The target is subunit F of the V-type ATP synthase from Euryarchaeota, with the sequence: MKVAVLAFKRLSLGFLLGGVHEAFICETLDDAKQAMEICLKNSEIGVILVSKPVARMIPEMIREAKTSPRMIPVISIIPDIGDQPEVCGGTA

The starting design is an 87-residue minibinder: SEERIRRILERVARALQRMREAGEISADQAIEFLSQVAAGLLGMTPESEEQLSPTRFSATARDDREVVRLVWDAAAETVTLERRRLH

Here is the predicted structure of the unmutated complex.
């Protein structure tokens, strides 16, 4: 079972470097649609992690996939790190 | 199966740890990410997250019948799941 990530560039690349199987950089609605379609057609992908801003681009696709009688793939909405990568105690 | 879910969670946790070490996300973001992924894989509602030490984290999720507690040990690179049925 493979894991795929749909998010903006920084989060998608972070997960890919950390070892998830597939990561898609989704900056537009069309990016998000194409990435989701690819993931849904790939039977090896059992988990799709979607950041909140990407999920907001394709809410109907996510709703349809979540209400499917199939239990796979599981779609999980993950938090967004956004453009503010400040860590606690980081520089101003 | 639960073992497959656990191994997926360990892979995700490793990625989150690398991003945290690189300064890309905070510890709070890392456990929150892992908690939400775990709840999604289990079909449960995330309930709480807690940092137990600089390298140990826990989270809980539940549905109508069970509570699952996730423990992430970043130093050992392990994730464990503990199930408890509700009565």
């Amino acid at each position: 079972m493979k894991v795929a990530v749909l998010a903006f560039k920084r989060l998608s690349l972070g997960f890919l470097l950390g070892g998830v199987h597939e990561a898609f950089i989704c900056e537009t609605l069309d990016d998000a649609k194409q990435a989701m379609e690819i993931c849904l057609k790939n039977s090896e992908i059992g988990v799709i992690l979607v950041s909140k801003p990407v999920a907001r681009m394709i809410p109907e696709m996510i709703r349809e996939a979540k209400t499917s009688p199939r239990m796979i793939p599981v779609i999980s909405i993950i938090p967004d790190i956004g453009d503010q990568p400040e860590v606690c105690g980081g520089t101003a | 199966s639960e073992e497959r879910i656990r191994r997926i969670l360990e892979r995700v946790a490793r990625a989150l740890q690398r991003m945290r070490e690189a300064g890309e996300i905070s510890a709070d973001q890392a456990i929150e990410f892992l908690s939400q992924v775990a709840a999604g894989l289990l079909g449960m509602t995330p309930e709480s997250e807690e940092q137990l030490s600089p390298t140990r984290f826990s989270a809980t999720a539940r549905d109508d019948r069970e509570v699952v507690r996730l423990v992430w040990d970043a130093a050992a690179e392990t994730v464990t799941l503990e199930r408890r049925r509700l009565h």

The site on the target comprises a helical face (Arg10, Leu11, Gly14, Phe15 and Gly18), strand residues including Val47, Leu49 and Val74 to Ile78, and loop residues such as Met1, Gly19, His21, Pro79 and Ile81. The binder's first helix lies mainly against the helical face, while its second runs along the strands and the Pro79 loop.

All structures and effects on binding described here come from computed models of the complex and evaluation of their interfaces, not from experiment. Each mutant is compared with the parent sequence, meaning the best design up to that point, and mutations always refer to the binder.

## Mutant 1: E24M

Predicted affinity increases with E24M. In the loop between the binder's helices, Glu24 forms a salt bridge with target Arg10, whereas methionine rests against target Gly14. Glycine leaves the helix backbone exposed, and a flexible nonpolar side chain plausibly covers it well. Elsewhere, binder Arg11 gains a hydrogen bond to target His21, and binder Ile25 loses contact with target Ile81. This mutant becomes the parent sequence.

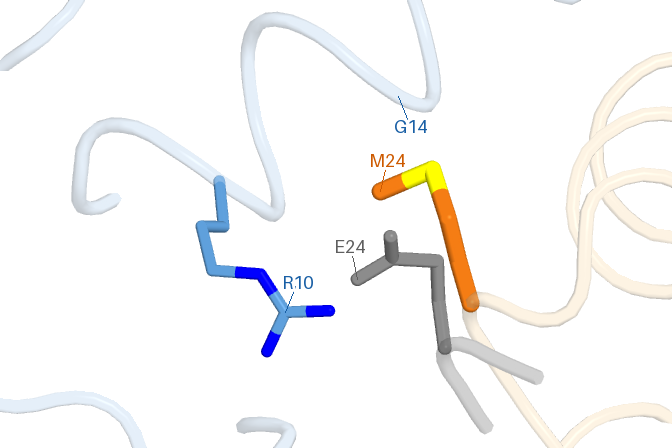
E24M beside target Arg10 and Gly14, with the old side chain in gray, the new one in orange and target residues in blue. Throughout, dashed lines are the polar contacts of just the one model drawn; some don't hold up in repeat predictions, and the text doesn't count them.

## Mutant 2: F33Q

The predicted effect of F33Q is negative, and it is not kept. Phe33, on the binder's second helix, contacts target Leu11, Phe15, Pro79 and Ile81. Glutamine retains only Pro79, hydrogen bonding to its backbone, and the bond from binder Arg11 to target His21 disappears. The new polar contact apparently cannot repay the lost hydrophobic packing.

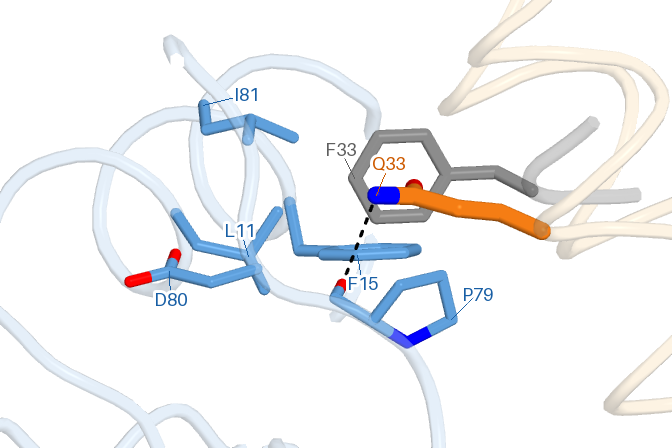
F33Q with target Leu11, Phe15, Pro79 and Ile81.

## Mutant 3: G40L

G40L brings a large predicted loss and is discarded. Gly40 of the second helix only grazes target Ser76, and with leucine the binder cannot be placed reliably. The helix may pass too close to the target strand to admit a bulky side chain.

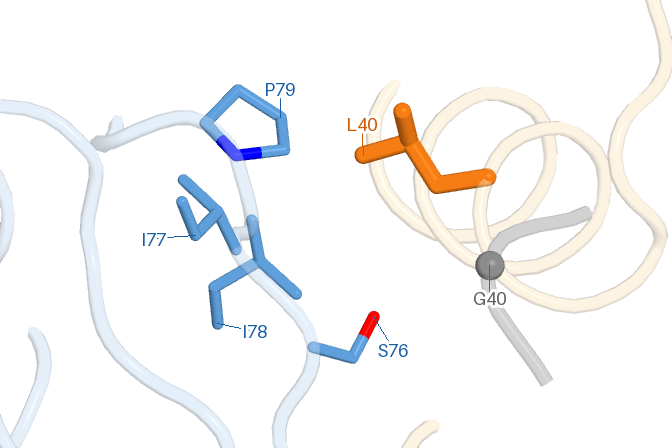
G40L beside target Ser76 to Pro79.

## Mutant 4: F33L

F33L gives a predicted gain and joins Met24 in the parent sequence. Leucine gives up the ring's contacts with target Leu11, Phe15 and Ile81, keeps Pro79 and adds Ile78, while binder Ile25 regains target Ile81. Set beside the glutamine result, this suggests that the position needs hydrophobic character, with fit mattering more than size.

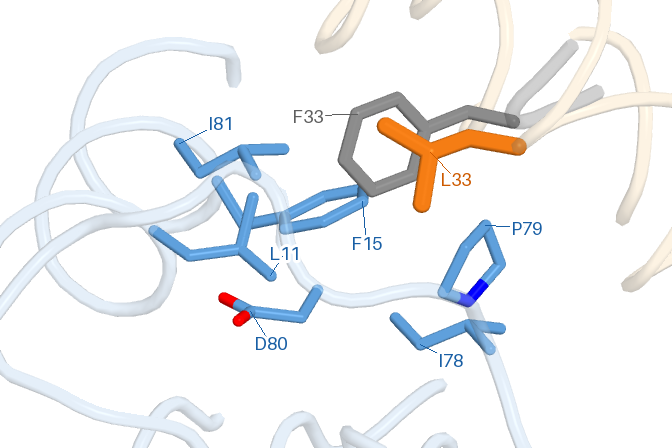
F33L among target Leu11, Phe15, Ile78, Pro79 and Ile81.

## Mutant 5: A15S+Q29K+L41V

Predicted affinity decreases sharply with A15S+Q29K+L41V, so the parent sequence stands. On the first helix, Ser15 keeps alanine's contacts with target Phe15 and Gly18 and hydrogen bonds to their backbones. On the second, Lys29 engages target Ile81 more closely than glutamine does, but the short Val41 scarcely reaches target Val47 and Val74, the partners of leucine. Binder Leu33 also loses target Ile78. Weakened hydrophobic packing is a plausible cause, although no mutation is isolated.

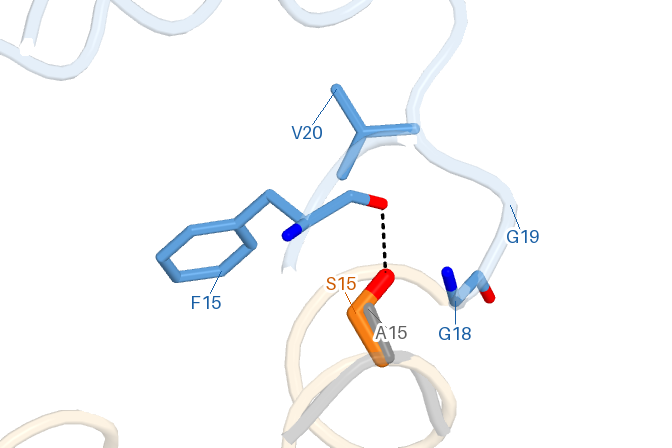
A15S with target Phe15, Gly18, Gly19 and Val20.

## Mutant 6: A15T+M24E

For A15T+M24E the predicted effect is strongly negative, and neither mutation is retained. No dependable model of the complex emerges. Binder Ala15 normally sits against target Phe15 and Gly18, where a branched threonine may not fit, and the second mutation removes the methionine that lies on target Arg10 and Gly14. Their contributions cannot be separated.

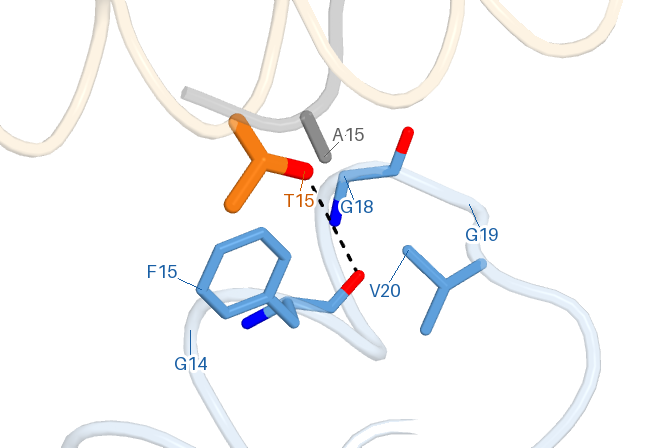
A15T against target Gly14, Phe15 and Gly18 to Val20.

## Mutant 7: M24E+P46R

M24E+P46R produces a large predicted loss and is set aside. The binding mode becomes uncertain. Binder Met24 can no longer cover target Arg10 and Gly14, but the starting design docks with glutamate here, and Pro46, in the binder's first strand, has no consistent contact with the target. The contacts therefore leave the size of the loss unexplained.

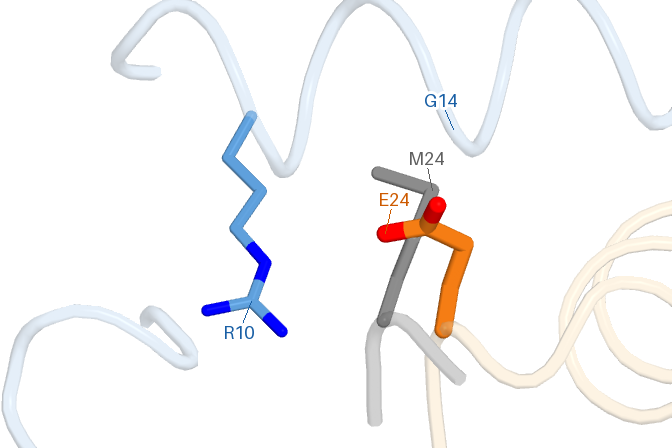
M24E beside target Arg10 and Gly14.

## Mutant 8: M24E+E32M+Q36A

With M24E+E32M+Q36A, predicted affinity decreases and the parent sequence is unchanged. Binder Glu24 restores the salt bridge to target Arg10 at the expense of methionine's packing. On the second helix, Met32 touches target Pro79 as glutamate does, while Ala36 keeps the backbone hydrogen bond to target Ser76 and exchanges Pro79 for Ile78. The result agrees with the earlier preference for Met24, without isolating it. Because this complex remains well defined, M24E alone probably does not account for the previous two outcomes.

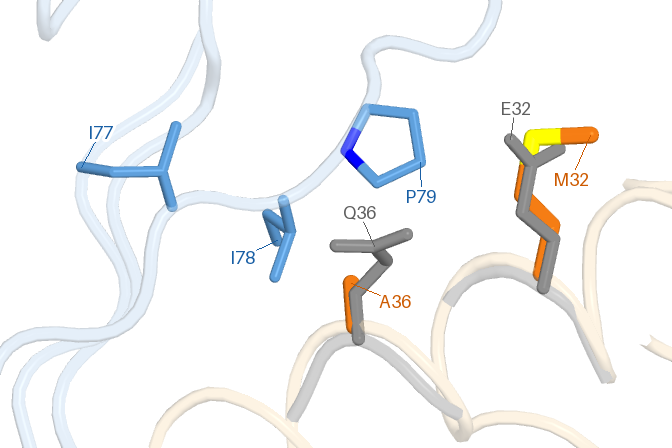
Q36A and E32M with target Ile77, Ile78 and Pro79.

## Mutant 9: R18A

A large predicted loss follows from R18A, which is not adopted. Arg18, on the binder's first helix, lies over target Gly18 and hydrogen bonds to its backbone. Alanine forms no such bond and hardly reaches the glycine, probably leaving this part of the target helix uncovered.

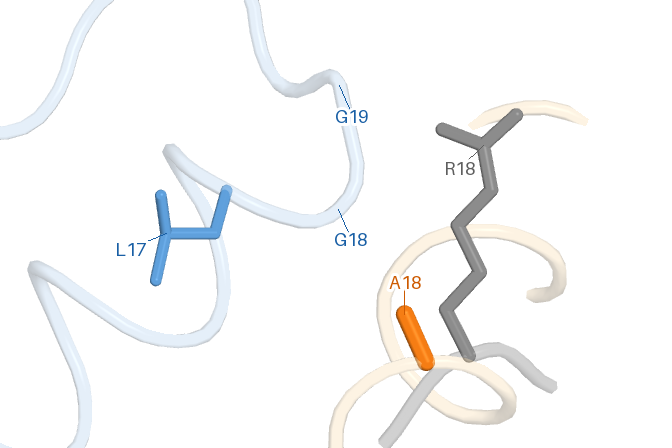
R18A near target Leu17, Gly18 and Gly19.

## Mutant 10: R18T+I25M+G40A

The predicted effect of R18T+I25M+G40A is positive, and all three mutations are carried forward. Binder Thr18 still covers target Gly18, though without the hydrogen bond, and Met25 takes over the loop's contact with target Ile81. Binder Ala40 settles against target Ser76, which glycine only brushes. In addition, binder Leu33 gains target Phe15 and binder Gln36 loses target Pro79. A methyl group at position 40 may fill a gap too narrow for leucine, but the gain can be assigned only to the combination.

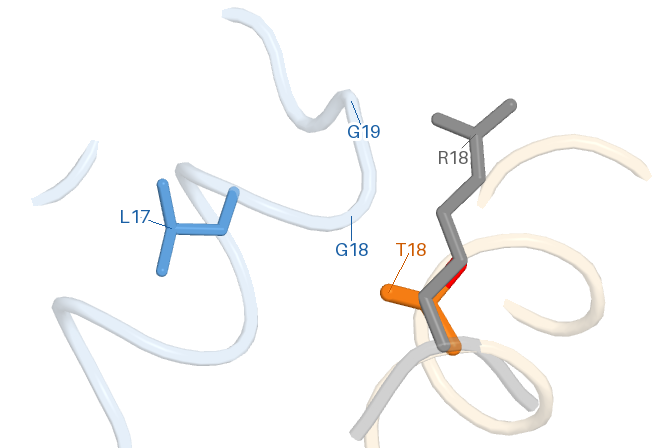
R18T near target Leu17, Gly18 and Gly19.

## Mutant 11: T18R+Q36Y

Predicted affinity increases with T18R+Q36Y, which becomes the parent sequence. The restored binder Arg18 contacts target Gly18 as threonine does, without recovering its earlier hydrogen bond. Binder Tyr36 preserves the backbone bond to target Ser76 and adds contact with Pro79. Aromatic rings often stack well on proline, which offers a reasonable explanation, though the arginine may also contribute.

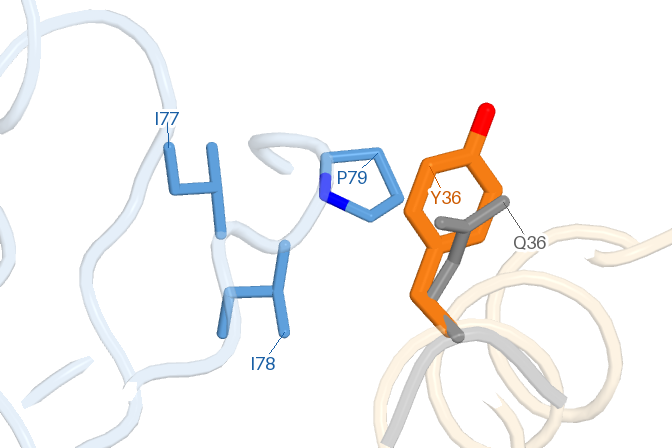
Q36Y with target Ile77, Ile78 and Pro79.

## Mutant 12: R14Y+A15L+L41Y

R14Y+A15L+L41Y has a strongly negative predicted effect and is dropped. In the parent sequence, Arg14 is marginal to target Gly18, Ala15 fits against target Phe15 and Gly18, and Leu41 meets target Val47 and Val74. The mutant has no trustworthy docked arrangement, so crowding at binder position 15 or 41 is only an inference.

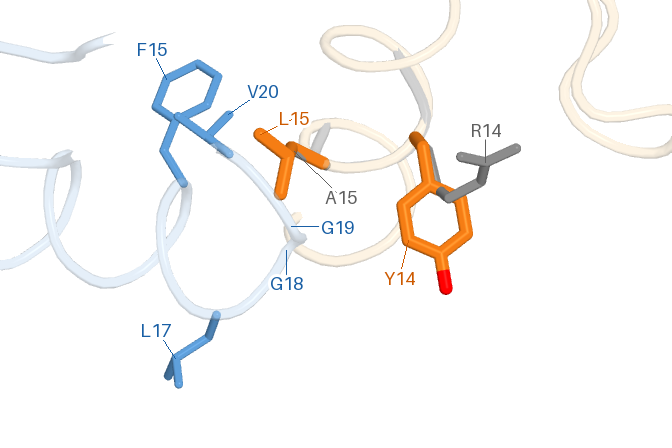
A15L and R14Y, superimposed on the parent's pose, with target Phe15 and Leu17 to Val20.

## Mutant 13: L41P

Predicted affinity decreases greatly with L41P, and leucine stays. Proline keeps target Val47 but loses Val74, and it may distort the second helix because it lacks a backbone amide hydrogen. The changes spread across the interface: binder Ile8 and Val12 gain target Val3, and binder Arg11 bonds to target His21. Meanwhile, target Phe15 loses binder Ala15 and Leu33, and target Arg10 loses binder Met24, suggesting that the whole binder shifts.

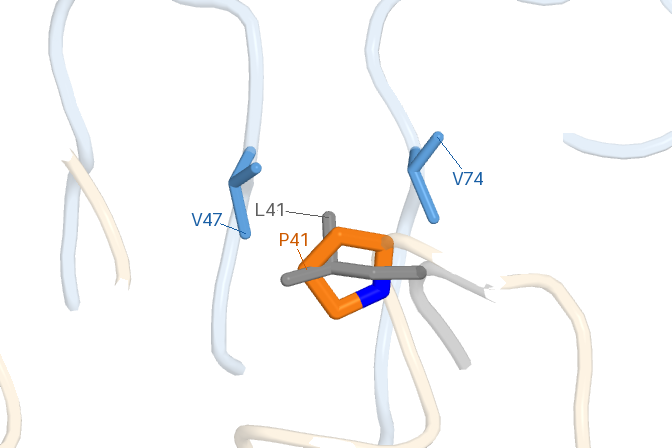
L41P opposite target Val47 and Val74.

## Mutant 14: M19Y

M19Y leads to a large predicted loss and is not kept. Met19 of the first helix lies on target Gly14 and Phe15, and with tyrosine the complex is no longer modelled with confidence. A rigid ring with a polar tip is presumably harder to accommodate here than a pliable methionine.

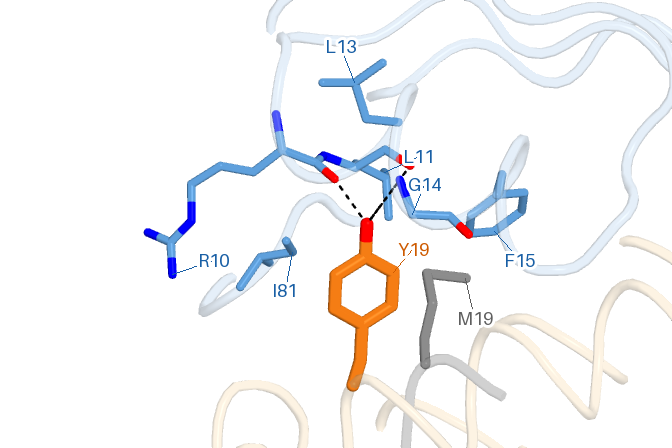
M19Y among target Arg10, Leu11, Gly14, Phe15 and Ile81.

## Mutant 15: A40Y

The predicted effect of A40Y is strongly negative, leaving the parent sequence as it is. Binder Ala40 rests directly on target Ser76, whereas the tyrosine mutant finds no reliable placement. As with leucine at this position, the likely cause is too much bulk between helix and strand.

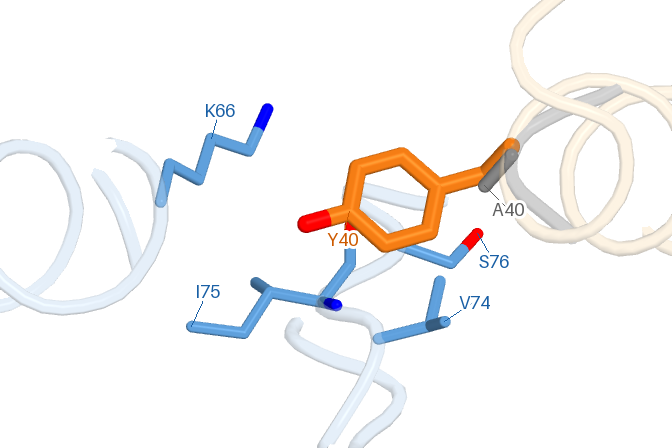
A40Y, overlaid on the parent's pose, with target Lys66 and Val74 to Ser76.

## Mutant 16: L16K+M25V+V37R

For L16K+M25V+V37R, predicted affinity decreases steeply, and none of the mutations is retained. Binder Leu16 (first helix), Met25 (loop) and Val37 (second helix) normally contact target Phe15, Ile81 and Leu49, respectively. The mutant yields no convincing complex. Placing two positive charges against nonpolar residues is probably costly, although the shorter side chain at position 25 may matter too.

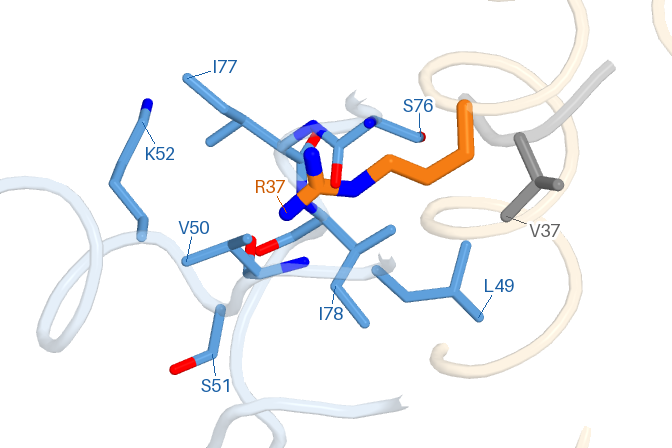
V37R, placed in the parent's pose, with target Leu49 to Lys52 and Ser76 to Ile78.

## Mutant 17: A40K

A40K causes a large predicted loss and is discarded. Alanine's contact with target Ser76 gives way to an uncertain binding mode. Lysine is flexible, but it is also long and charged, and seems no better suited to this narrow space than leucine or tyrosine.

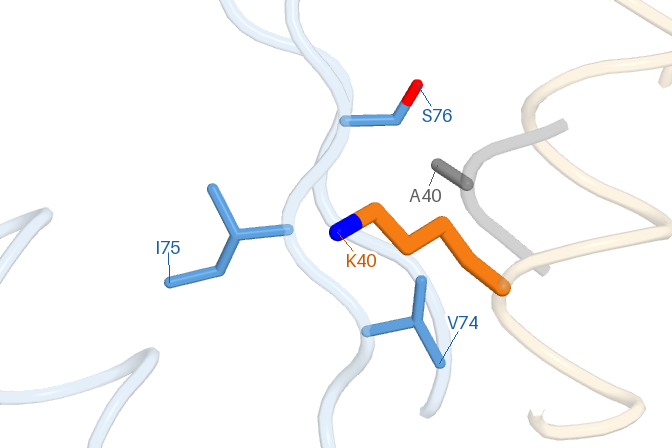
A40K beside target Val74, Ile75 and Ser76.

## Mutant 18: L33F+A40N

With L33F+A40N the predicted effect is strongly negative, so the parent sequence remains. Binder Phe33 keeps leucine's contacts with target Phe15, Ile78 and Pro79 and adds Ile81. Binder Asn40 stays against target Ser76 and hydrogen bonds to it, but the backbone bond from binder Tyr36 to that serine is lost. Asparagine may displace the helix from the strand, and phenylalanine has already proved less favorable than leucine, so both could contribute. Additional contacts need not make a better interface.

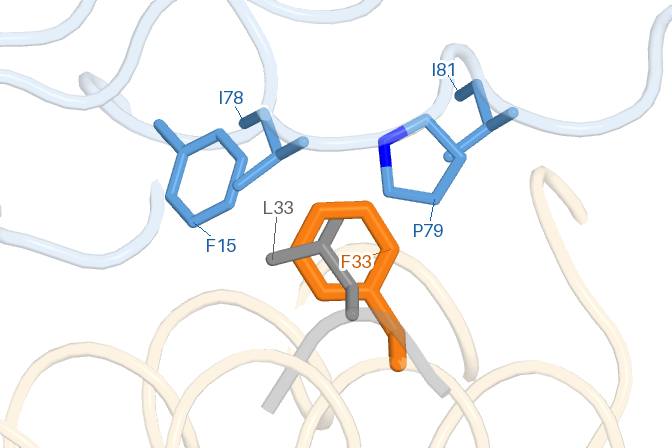
L33F with target Phe15, Ile78, Pro79 and Ile81.

## Mutant 19: A15T+Y36A

A15T+Y36A results in a large predicted loss and is not carried forward. The binder's position cannot be established. The mutations remove the ring that lies on target Pro79 and enlarge the residue facing target Phe15 and Gly18. Binder Ala36 permits a defined complex in mutant 8, whereas neither Thr15 mutant has one, which points to threonine without isolating it.

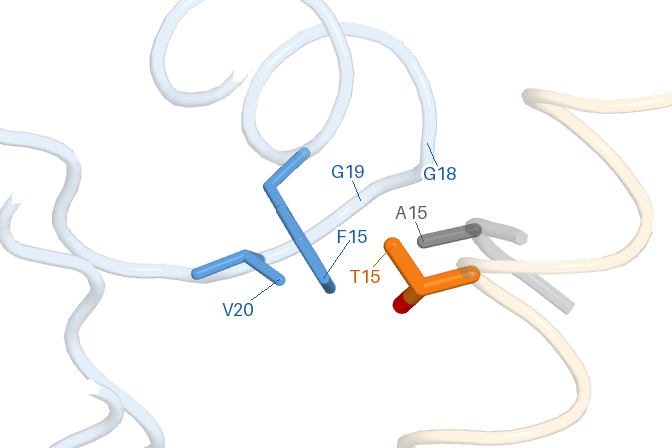
A15T with target Phe15, Gly18, Gly19 and Val20.

## The resulting design and what the target favors

The best design overall is mutant 11, which differs from the start by E24M+I25M+F33L+Q36Y+G40A. It shows a large predicted gain in affinity over the starting design, and its interface is modelled with confidence.

Its sequence is: SEERIRRILERVARALQRMREAGMMSADQAIELLSYVAAALLGMTPESEEQLSPTRFSATARDDREVVRLVWDAAAETVTLERRRLH

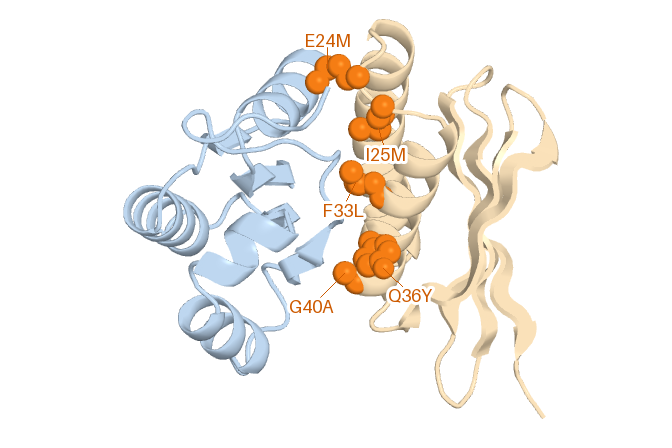
The final complex, with the target in pale blue, the binder in pale orange and side chains that differ from the start as orange spheres.

The predictions favor a closely fitted, largely nonpolar binder surface. Against target Gly14, Phe15 and Gly18, the binder's first helix presents a small Ala15, a hydrophobic Leu16 and a flexible Met19. Binder position 18 appears to need enough side chain to cover target Gly18, which arginine and threonine supply and alanine does not. In the loop, methionine at 24 is preferred to a salt-bridging glutamate, and a nonpolar residue at 25 meets target Ile81.

On the second helix, the models favor leucine at 33 for target Phe15, Ile78 and Pro79, and retain Val37 and Leu41 for target Leu49, Val47 and Val74. Binder Tyr36, which lies on target Pro79 and bonds through its backbone to Ser76, and binder Ala40, which fits against the same serine, are both favored as parts of combinations.

The clearest changes to avoid are a bulky residue at 40, tyrosine at 19, glutamine at 33, alanine at 18 and proline at 41. Enlarging Ala15 or placing charges at 16 and 37 also looks unfavorable, though that evidence comes only from combined mutations. Across this site, the predictions do not reward a new side-chain hydrogen bond when it comes at the cost of packing or of the backbone bond to target Ser76.